The starting design is a 91-residue minibinder that lays a strand along the edge of a sheet in its target, a PqqD family protein from the Cyanobacteriota/Melainabacteria group. Its second helix covers the face of that sheet, while its third reaches over to the target's helices.

Target sequence: MNITKPKRSQEMESTSLPDGMVILVNKKTSWAHTLSPLGALVWEFCDGENSVEEIVSNLKAIPEVGSRPTLEQEVSGLVKEFEDEGFFSEAGD

Starting binder: DDDEEEEEDDVEDLRELIRIVRRLRERYRRSGGDEAAAIRISRNIRRFRLDSAEAERLLRLIRRRRRRLRRRGNALYALRHFRFIIRALRQ

This is the structural model for those sequences.
Amino acid sequence: MNITKPKRSQEMESTSLPDGMVILVNKKTSWAHTLSPLGALVWEFCDGENSVEEIVSNLKAIPEVGSRPTLEQEVSGLVKEFEDEGFFSEAGD
Amino acid sequence: DDDEEEEEDDVEDLRELIRIVRRLRERYRRSGGDEAAAIRISRNIRRFRLDSAEAERLLRLIRRRRRRLRRRGNALYALRHFRFIIRALRQ
Repeated sequence: MNITKPKRSQEMESTSLPDGMVILVNKKTSWAHTLSPLGALVWEFCDGENSVEEIVSNLKAIPEVGSRPTLEQEVSGLVKEFEDEGFFSEAGD
Repeated sequence: DDDEEEEEDDVEDLRELIRIVRRLRERYRRSGGDEAAAIRISRNIRRFRLDSAEAERLLRLIRRRRRRLRRRGNALYALRHFRFIIRALRQ
């Protein structure tokens, strides 16, 4: 993982939906994305203040999420997917 | 009363957001799963190409909701957002 504390890019506009998903719109490219509820939750913690380990630790404290046996892999995978899609601010902030 | 009016406006904006997302998904289905209309990045992320009108409308709706959230204060909104996510994850 090349990003130590992932931070949502200012180019991404987002809001939650009633089914627990998030809609993201890139204001420069006009691509839209939908995130699953787990993706939406991880996205909230991508605030530049939490490492992937800290995100996992915070999610483990949530009963509905913390019992998932694959949580660490799911969070790491999501953060990498977000990075690959260009959702984060550049490193060196 | 002011809280009720903001809640009704927020509900209307959410309905419009849902309609737009439904339209994007329907475009994918009508195309027989054409990846130009939608791309599944993973089990958690799906990407859609927007035309200019769609992009403008989505951005306007999202920004309007953000402005409303700033006026309401974050604590009550955060609880409602969190409840949506948690309910979905229980399944």

Binder Asn44, Arg46 and Phe48 form backbone hydrogen bonds with target Ser36, Thr34 and Ala32. Binder Leu59 and Ile62 rest against target Val25, and binder Ile85 and Leu89 sit around target Pro37. All structures here are model-generated, and the effects on binding are predicted from them, not measured.

The first variant combines I18Q, F48Y and F84N, and the modelled interface improves, making it the running best. Binder Tyr48 keeps the strand pairing and adds packing against target Ala32. Binder Gln18 and Asn84 still meet target Pro18, though Asn84 gives up target Leu17. All three substitutions carry forward, and none can be credited alone.

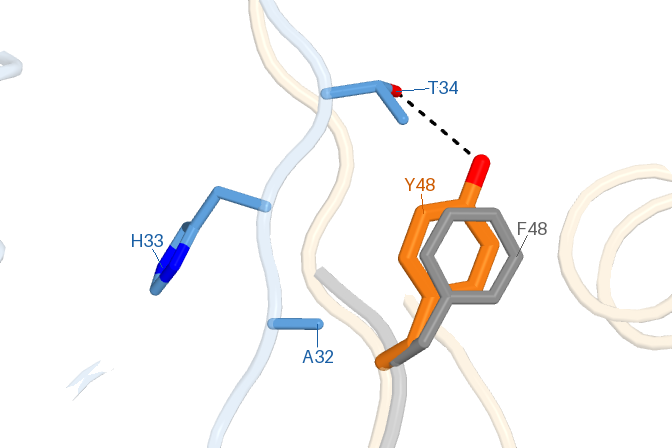
F48Y, with the old side chain gray, the new one orange, and target Ala32, His33 and Thr34 blue. Only one of the repeated predictions is pictured each time, with dashes for its possible hydrogen bonds; the text goes by what most predictions agree on, which may be fewer bonds.

L59N with R65G is predicted to impair binding. Binder Leu59 lies against target Glu13, Val25 and Lys27, which the polar asparagine only grazes. Glycine removes binder Arg65's hydrogen bonds to target Thr15 and Ser16, and may also loosen the second helix.

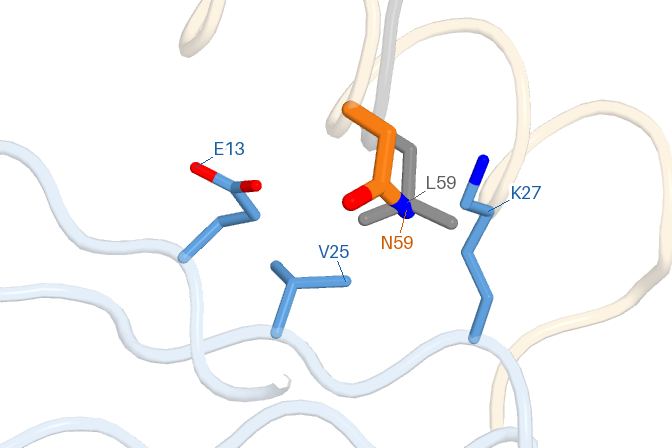
L59N beside target Glu13, Val25 and Lys27.

With R65F and R66Y, the modelled interface deteriorates. Binder Tyr66 gains a hydrogen bond to the backbone of target Ser14, but binder Phe65 has no side-chain donor for target Thr15 or Ser16. The loss plausibly outweighs the gain.

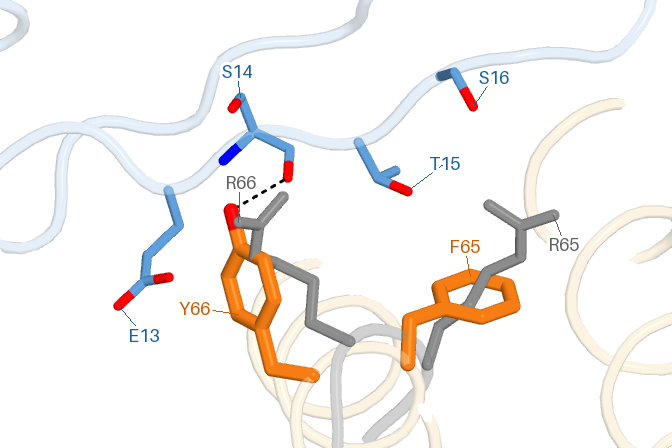
R65F and R66Y along target Glu13 to Ser16.

I62R plus R90K is predicted to be very damaging. Binder Ile62 fits against target Glu13, Ser14, Thr15 and Val25. Arginine bonds with the first two but abandons the packing against the others, suggesting that polar contacts are a poor trade here. Binder Lys90 also lacks the old salt bridge to target Glu64.

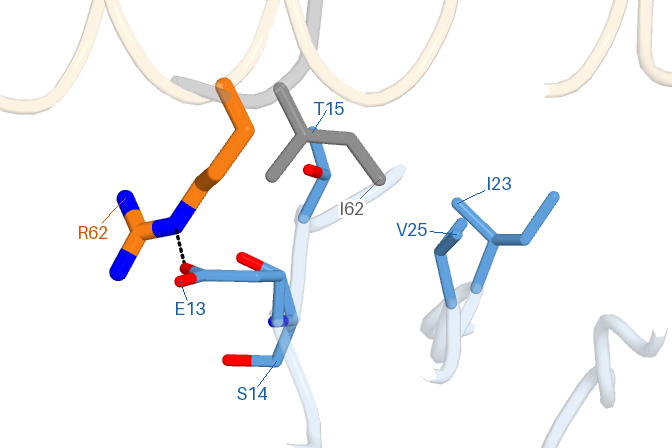
I62R among target Glu13, Ser14, Thr15, Ile23 and Val25.

Q18K and R25Y, both in the first helix, make the design less likely to bind, by the model. Binder Lys18 meets target Pro18 as the glutamine does. The clearer change is at binder position 25, where neutral tyrosine forfeits a salt bridge to target Asp19.

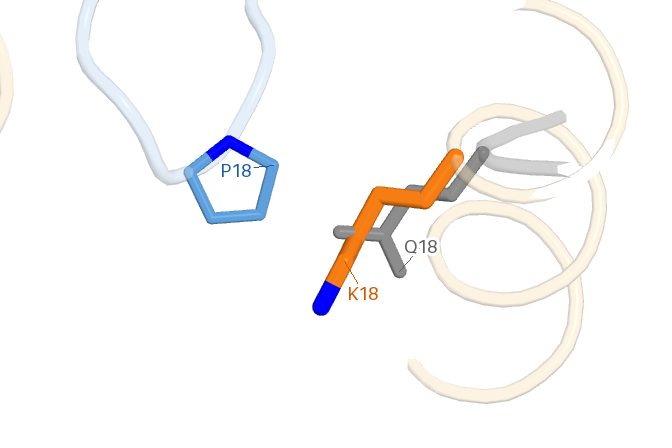
Q18K next to target Pro18.

Pairing R47L with R66I is predicted to impair binding severely. Binder Arg47 lies along target Trp31 and His33 and pairs its charge with target Glu85. Leucine keeps only the packing, and a new bridge from binder Arg40 to that glutamate does not rescue the variant. Binder position 66 stays marginal.

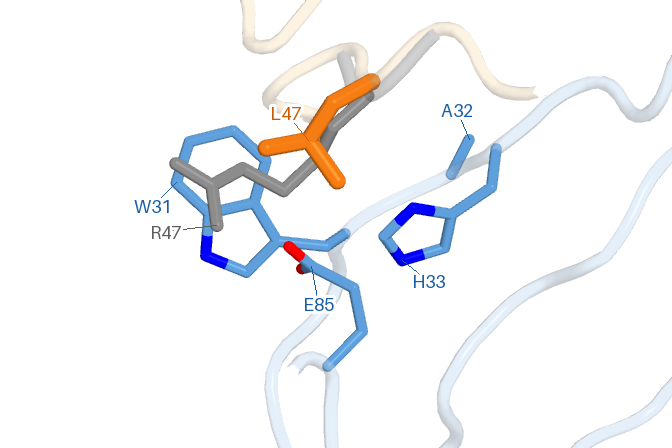
R47L with target Trp31, His33 and Glu85.

Under R47V and R66Y, the modelled interface deteriorates sharply. Binder Val47 retains the aromatic neighbours but loses target Glu85, while binder Tyr66 finds no lasting contact. The repeated pattern suggests that position 47 needs its positive charge.

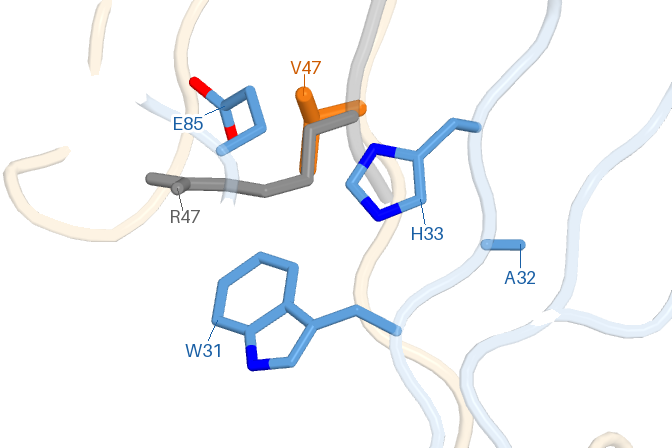
R47V with target Trp31, His33 and Glu85.

L50F, I85A and I86V together leave the design much less likely to bind, by the model. In the loop after the paired strand, binder Leu50 makes a backbone hydrogen bond to target Ser30 and nestles against Ser30, Trp31 and Ala32; the bulkier phenylalanine keeps only Ala32. In the third helix, binder Ala85 loses target Gly20 and Ala40. Binder Val86 adds contact with target Leu41 and Ile62, apparently too little to compensate.

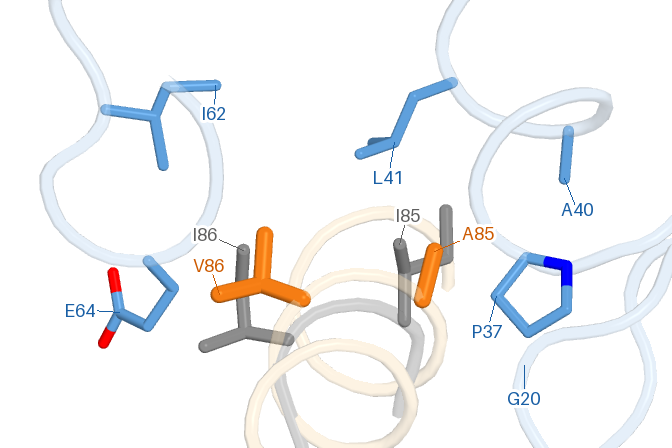
I85A and I86V facing target Gly20, Pro37, Ala40, Leu41, Ile62 and Glu64.

L24V with R66Y is predicted to be damaging. Binder Leu24 and Arg66 only brush target Ala32 and Ser14, respectively, and their replacements hold no lasting contact. Binder Ile45 also slips off target Glu81, but these small changes do not clearly explain the result.

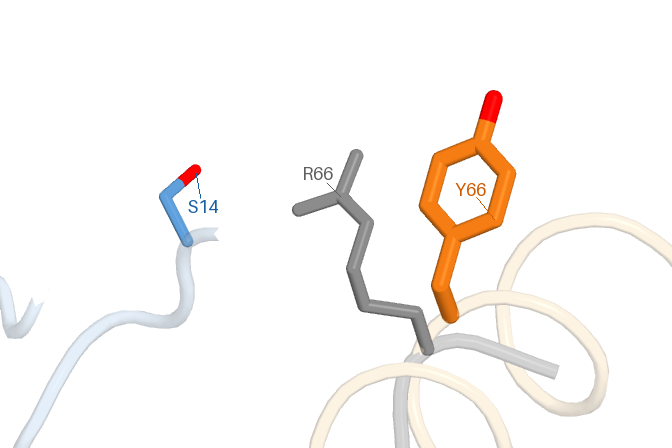
R66Y near target Ser14.

With R46T, Y48L and I85A, the modelled interface deteriorates. Binder Thr46 and Leu48 preserve the backbone pairing, but the leucine no longer covers target Thr34. Binder Ala85 again falls short of target Ala40, and binder Tyr77 loses a hydrogen bond to target Ser16. Thinner packing at positions 48 and 85 is a likely cause, though the three effects cannot be separated.

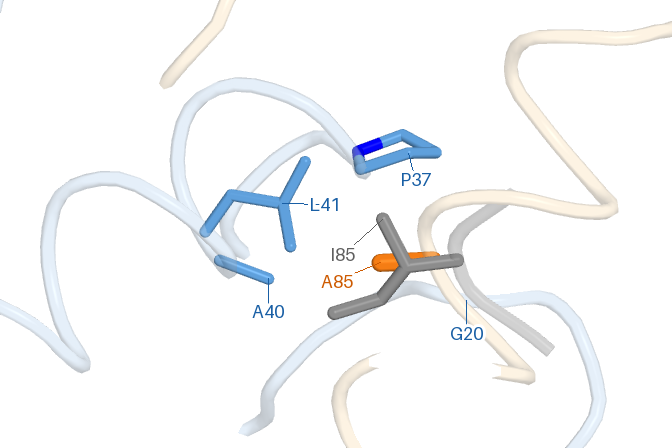
I85A beside target Gly20, Pro37, Ala40 and Leu41.

R63A plus R66K is predicted to be tolerated, with no clear gain, so the running best stays as it is. Alanine removes binder Arg63's salt bridge to target Glu13, along with its closeness to the like-charged target Lys27. One helical turn along, binder Lys66 takes up the bridge. This suggests that either position can supply the glutamate's partner.

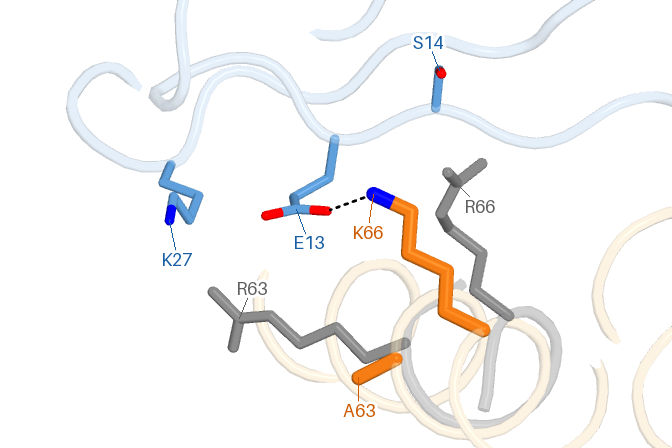
R63A and R66K near target Glu13, Ser14 and Lys27.

Combining I41V and L89Q is predicted to impair binding. Binder Val41, in the first strand, rests on target Glu85 just as isoleucine does. Binder Gln89, however, leaves target Pro37 and Leu38 and only skims Arg68, while binder Ala88 also loses that proline. A polar amide is probably a poor cover for this hydrophobic patch.

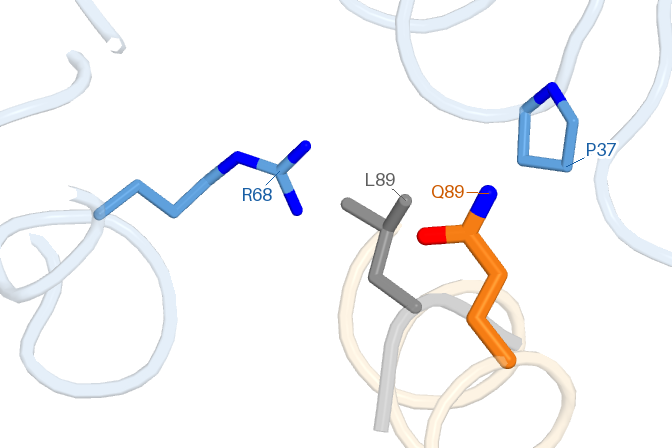
L89Q with target Pro37 and Arg68, the old binder superposed on the new pose.

L50F with I62Q makes the modelled interface deteriorate greatly. Binder Phe50 keeps the backbone bond to target Ser30 this time, yet again packs only against Ala32. Binder Gln62 forms hydrogen bonds to target Thr15 and the backbones of Glu13 and Ile23, while binder Arg65 loses its own to target Thr15 and Ser16. New hydrogen bonds may bring little when they bury a polar group and displace existing ones.

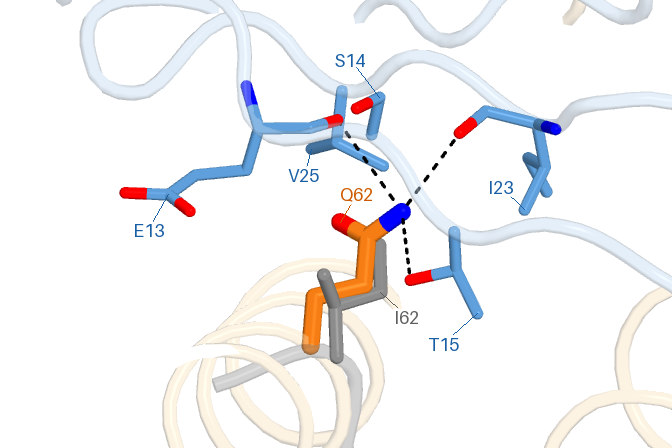
I62Q amid target Glu13, Ser14, Thr15, Ile23 and Val25.

The variant carrying R47K and R65H is less likely to bind, by the model. Binder Lys47 retains both the packing on target Trp31 and His33 and the salt bridge to Glu85. The shorter binder His65 touches target Thr15 but makes neither of arginine's hydrogen bonds, so position 65 looks the likelier source of the loss.

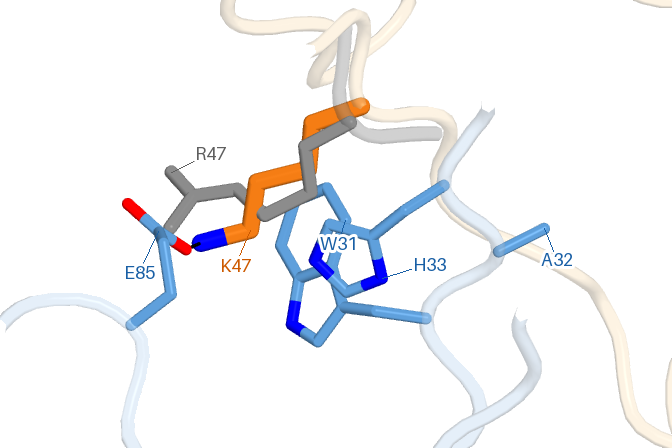
R47K with target Trp31, His33 and Glu85.

N44S and I85L are predicted to be highly damaging together. Binder Asn44, in the loop leading into the paired strand, holds target Ser36 through both backbone and side chain. Serine keeps the backbone bond and the contact with target Leu78, but loses the other hydrogen bond and the packing on Ser36. Binder Leu85 misses target Ala40 despite matching isoleucine in size, hinting that shape matters there.

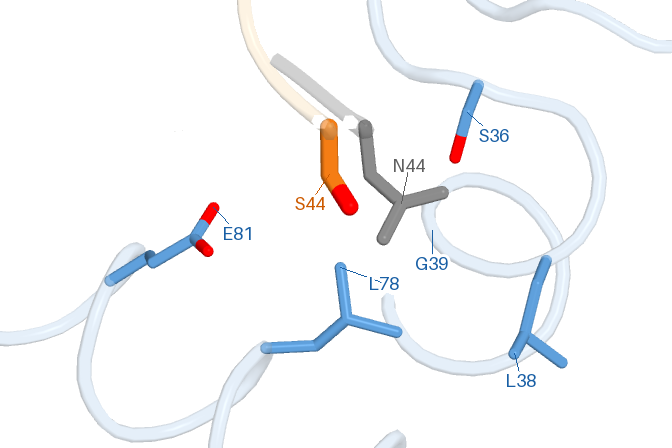
N44S among target Ser36, Leu38, Gly39, Leu78 and Glu81.

I62Y plus Y77A is predicted to impair binding substantially. Binder Tyr62 stays on target Glu13 and Ser14 but loses Thr15 and Val25, perhaps because the ring is too large for the site. Binder Ala77, in the third helix, gives up the tyrosine's hydrogen bonds and packing with target Ser16. Binder Arg65 loses its hydrogen bonds too, so this target strand is released at several points.

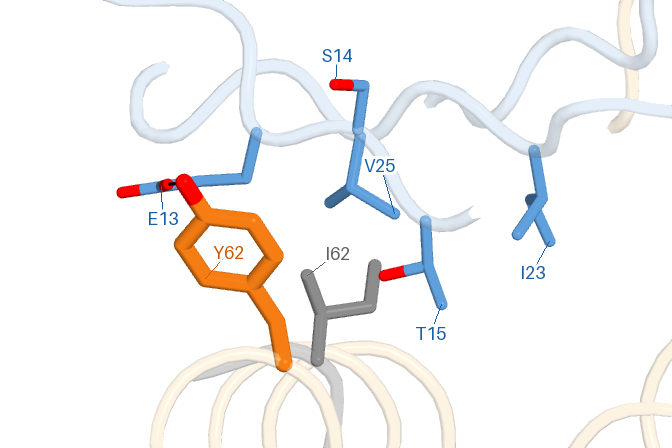
I62Y over target Glu13, Ser14, Thr15, Ile23 and Val25.

L14V with F82R is predicted to be advantageous, and both carry forward into the new running best. Binder Val14 keeps the first helix against target Pro18. Binder Arg82 still lies on target Leu41, exchanging phenylalanine's contact with target Ile62 for a salt bridge to Glu44. Its hydrocarbon stem and charged tip plausibly suit a hydrophobic patch with an acidic rim. Binder Arg87 also gains a hydrogen bond to the backbone of target Pro18, and neither substitution can take sole credit.

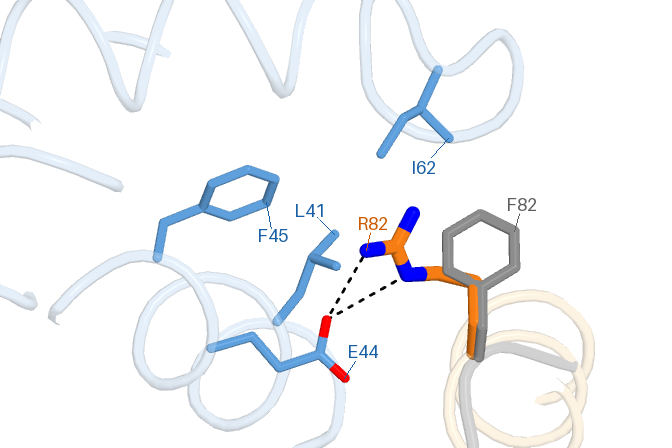
F82R beside target Leu41, Glu44, Phe45 and Ile62.

With L17I and R46T, the modelled interface improves, and this variant becomes the running best. Binder Ile17 keeps its contact with target Leu17 but drops Thr15, while binder Thr46 retains the backbone bond to target Thr34. Elsewhere, binder Leu89 gains target Val65 and binder Ile45 loses target Glu81. The contacts offer no clear explanation. Threonine's preference for strands may help, although R46T also appears in the earlier losing variant with Y48L and I85A.

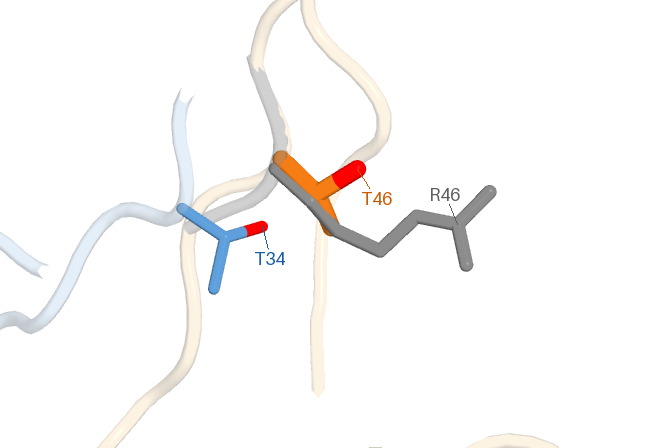
R46T opposite target Thr34.

R49L and N84G make the design far less likely to bind, by the model. Binder Leu49 keeps target Trp31 and adds Ser30. Binder Gly84 replaces asparagine's packing on target Pro18 with faint contacts from Pro18 to Gly20. Glycine may destabilise the third helix, which would fit binder His81 and Leu89 losing target Glu44 and Val65, but the leucine could contribute as well.

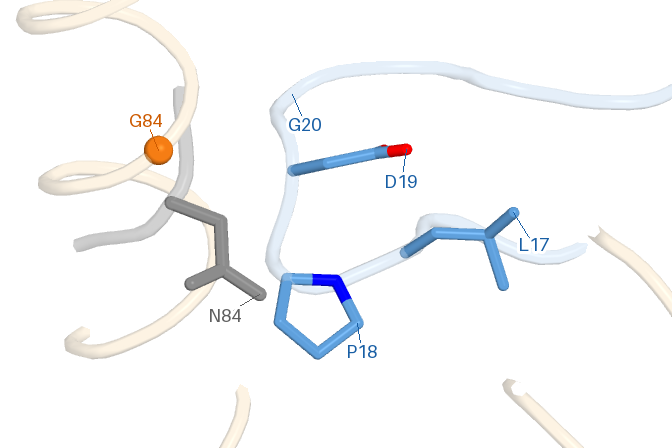
N84G along target Leu17 to Gly20.

The best design overall is therefore the one reached with L17I and R46T. It carries L14V, L17I, I18Q, R46T, F48Y, F82R and F84N, and its confidently modelled interface is predicted to be far better than the starting one.

Final binder: DDDEEEEEDDVEDVREIQRIVRRLRERYRRSGGDEAAAIRISRNITRYRLDSAEAERLLRLIRRRRRRLRRRGNALYALRHRRNIIRALRQ

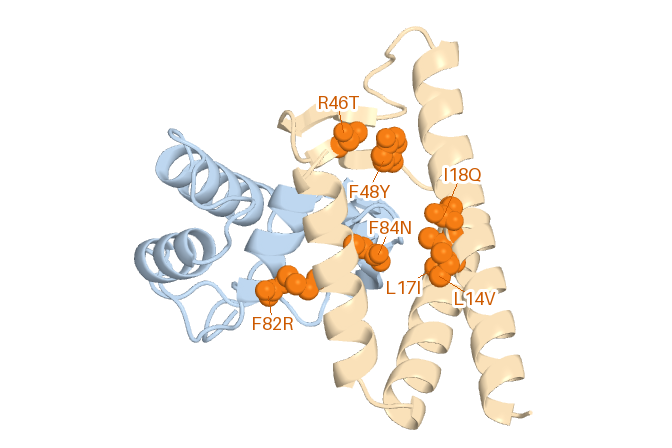
The final complex, with the target pale blue, the binder pale orange, and side chains that differ from the start as orange spheres.

For this target, the predictions favor a binder that pairs its backbone with the stretch from target Ser30 to Ser36. Along that edge, they favor binder Asn44 for target Ser36, a positive charge at position 47 for target Glu85, an aromatic ring at 48 and leucine at 50. Binder Ile45, never varied, lies against target His33, Leu35, Leu78 and Phe82.

On the sheet face, the favored arrangement has aliphatic binder Leu59 and Ile62 over target Val25, binder Arg65 bonding to target Thr15 and Ser16, and a basic residue at 63 or 66 for target Glu13. Around target Pro37, it has hydrophobic binder Ile85 and Leu89. Arginine is compatible with binder position 82, although its bridge to target Glu44 is absent from the final model.

The changes to avoid, each seen only alongside other substitutions, are polar or aromatic residues at binder position 62, neutral ones at 47, phenylalanine at 50, polar amides at 59 or 89, a shorter side chain at 44, glycine in the contacting helices, and replacement of Arg65 or Ile85.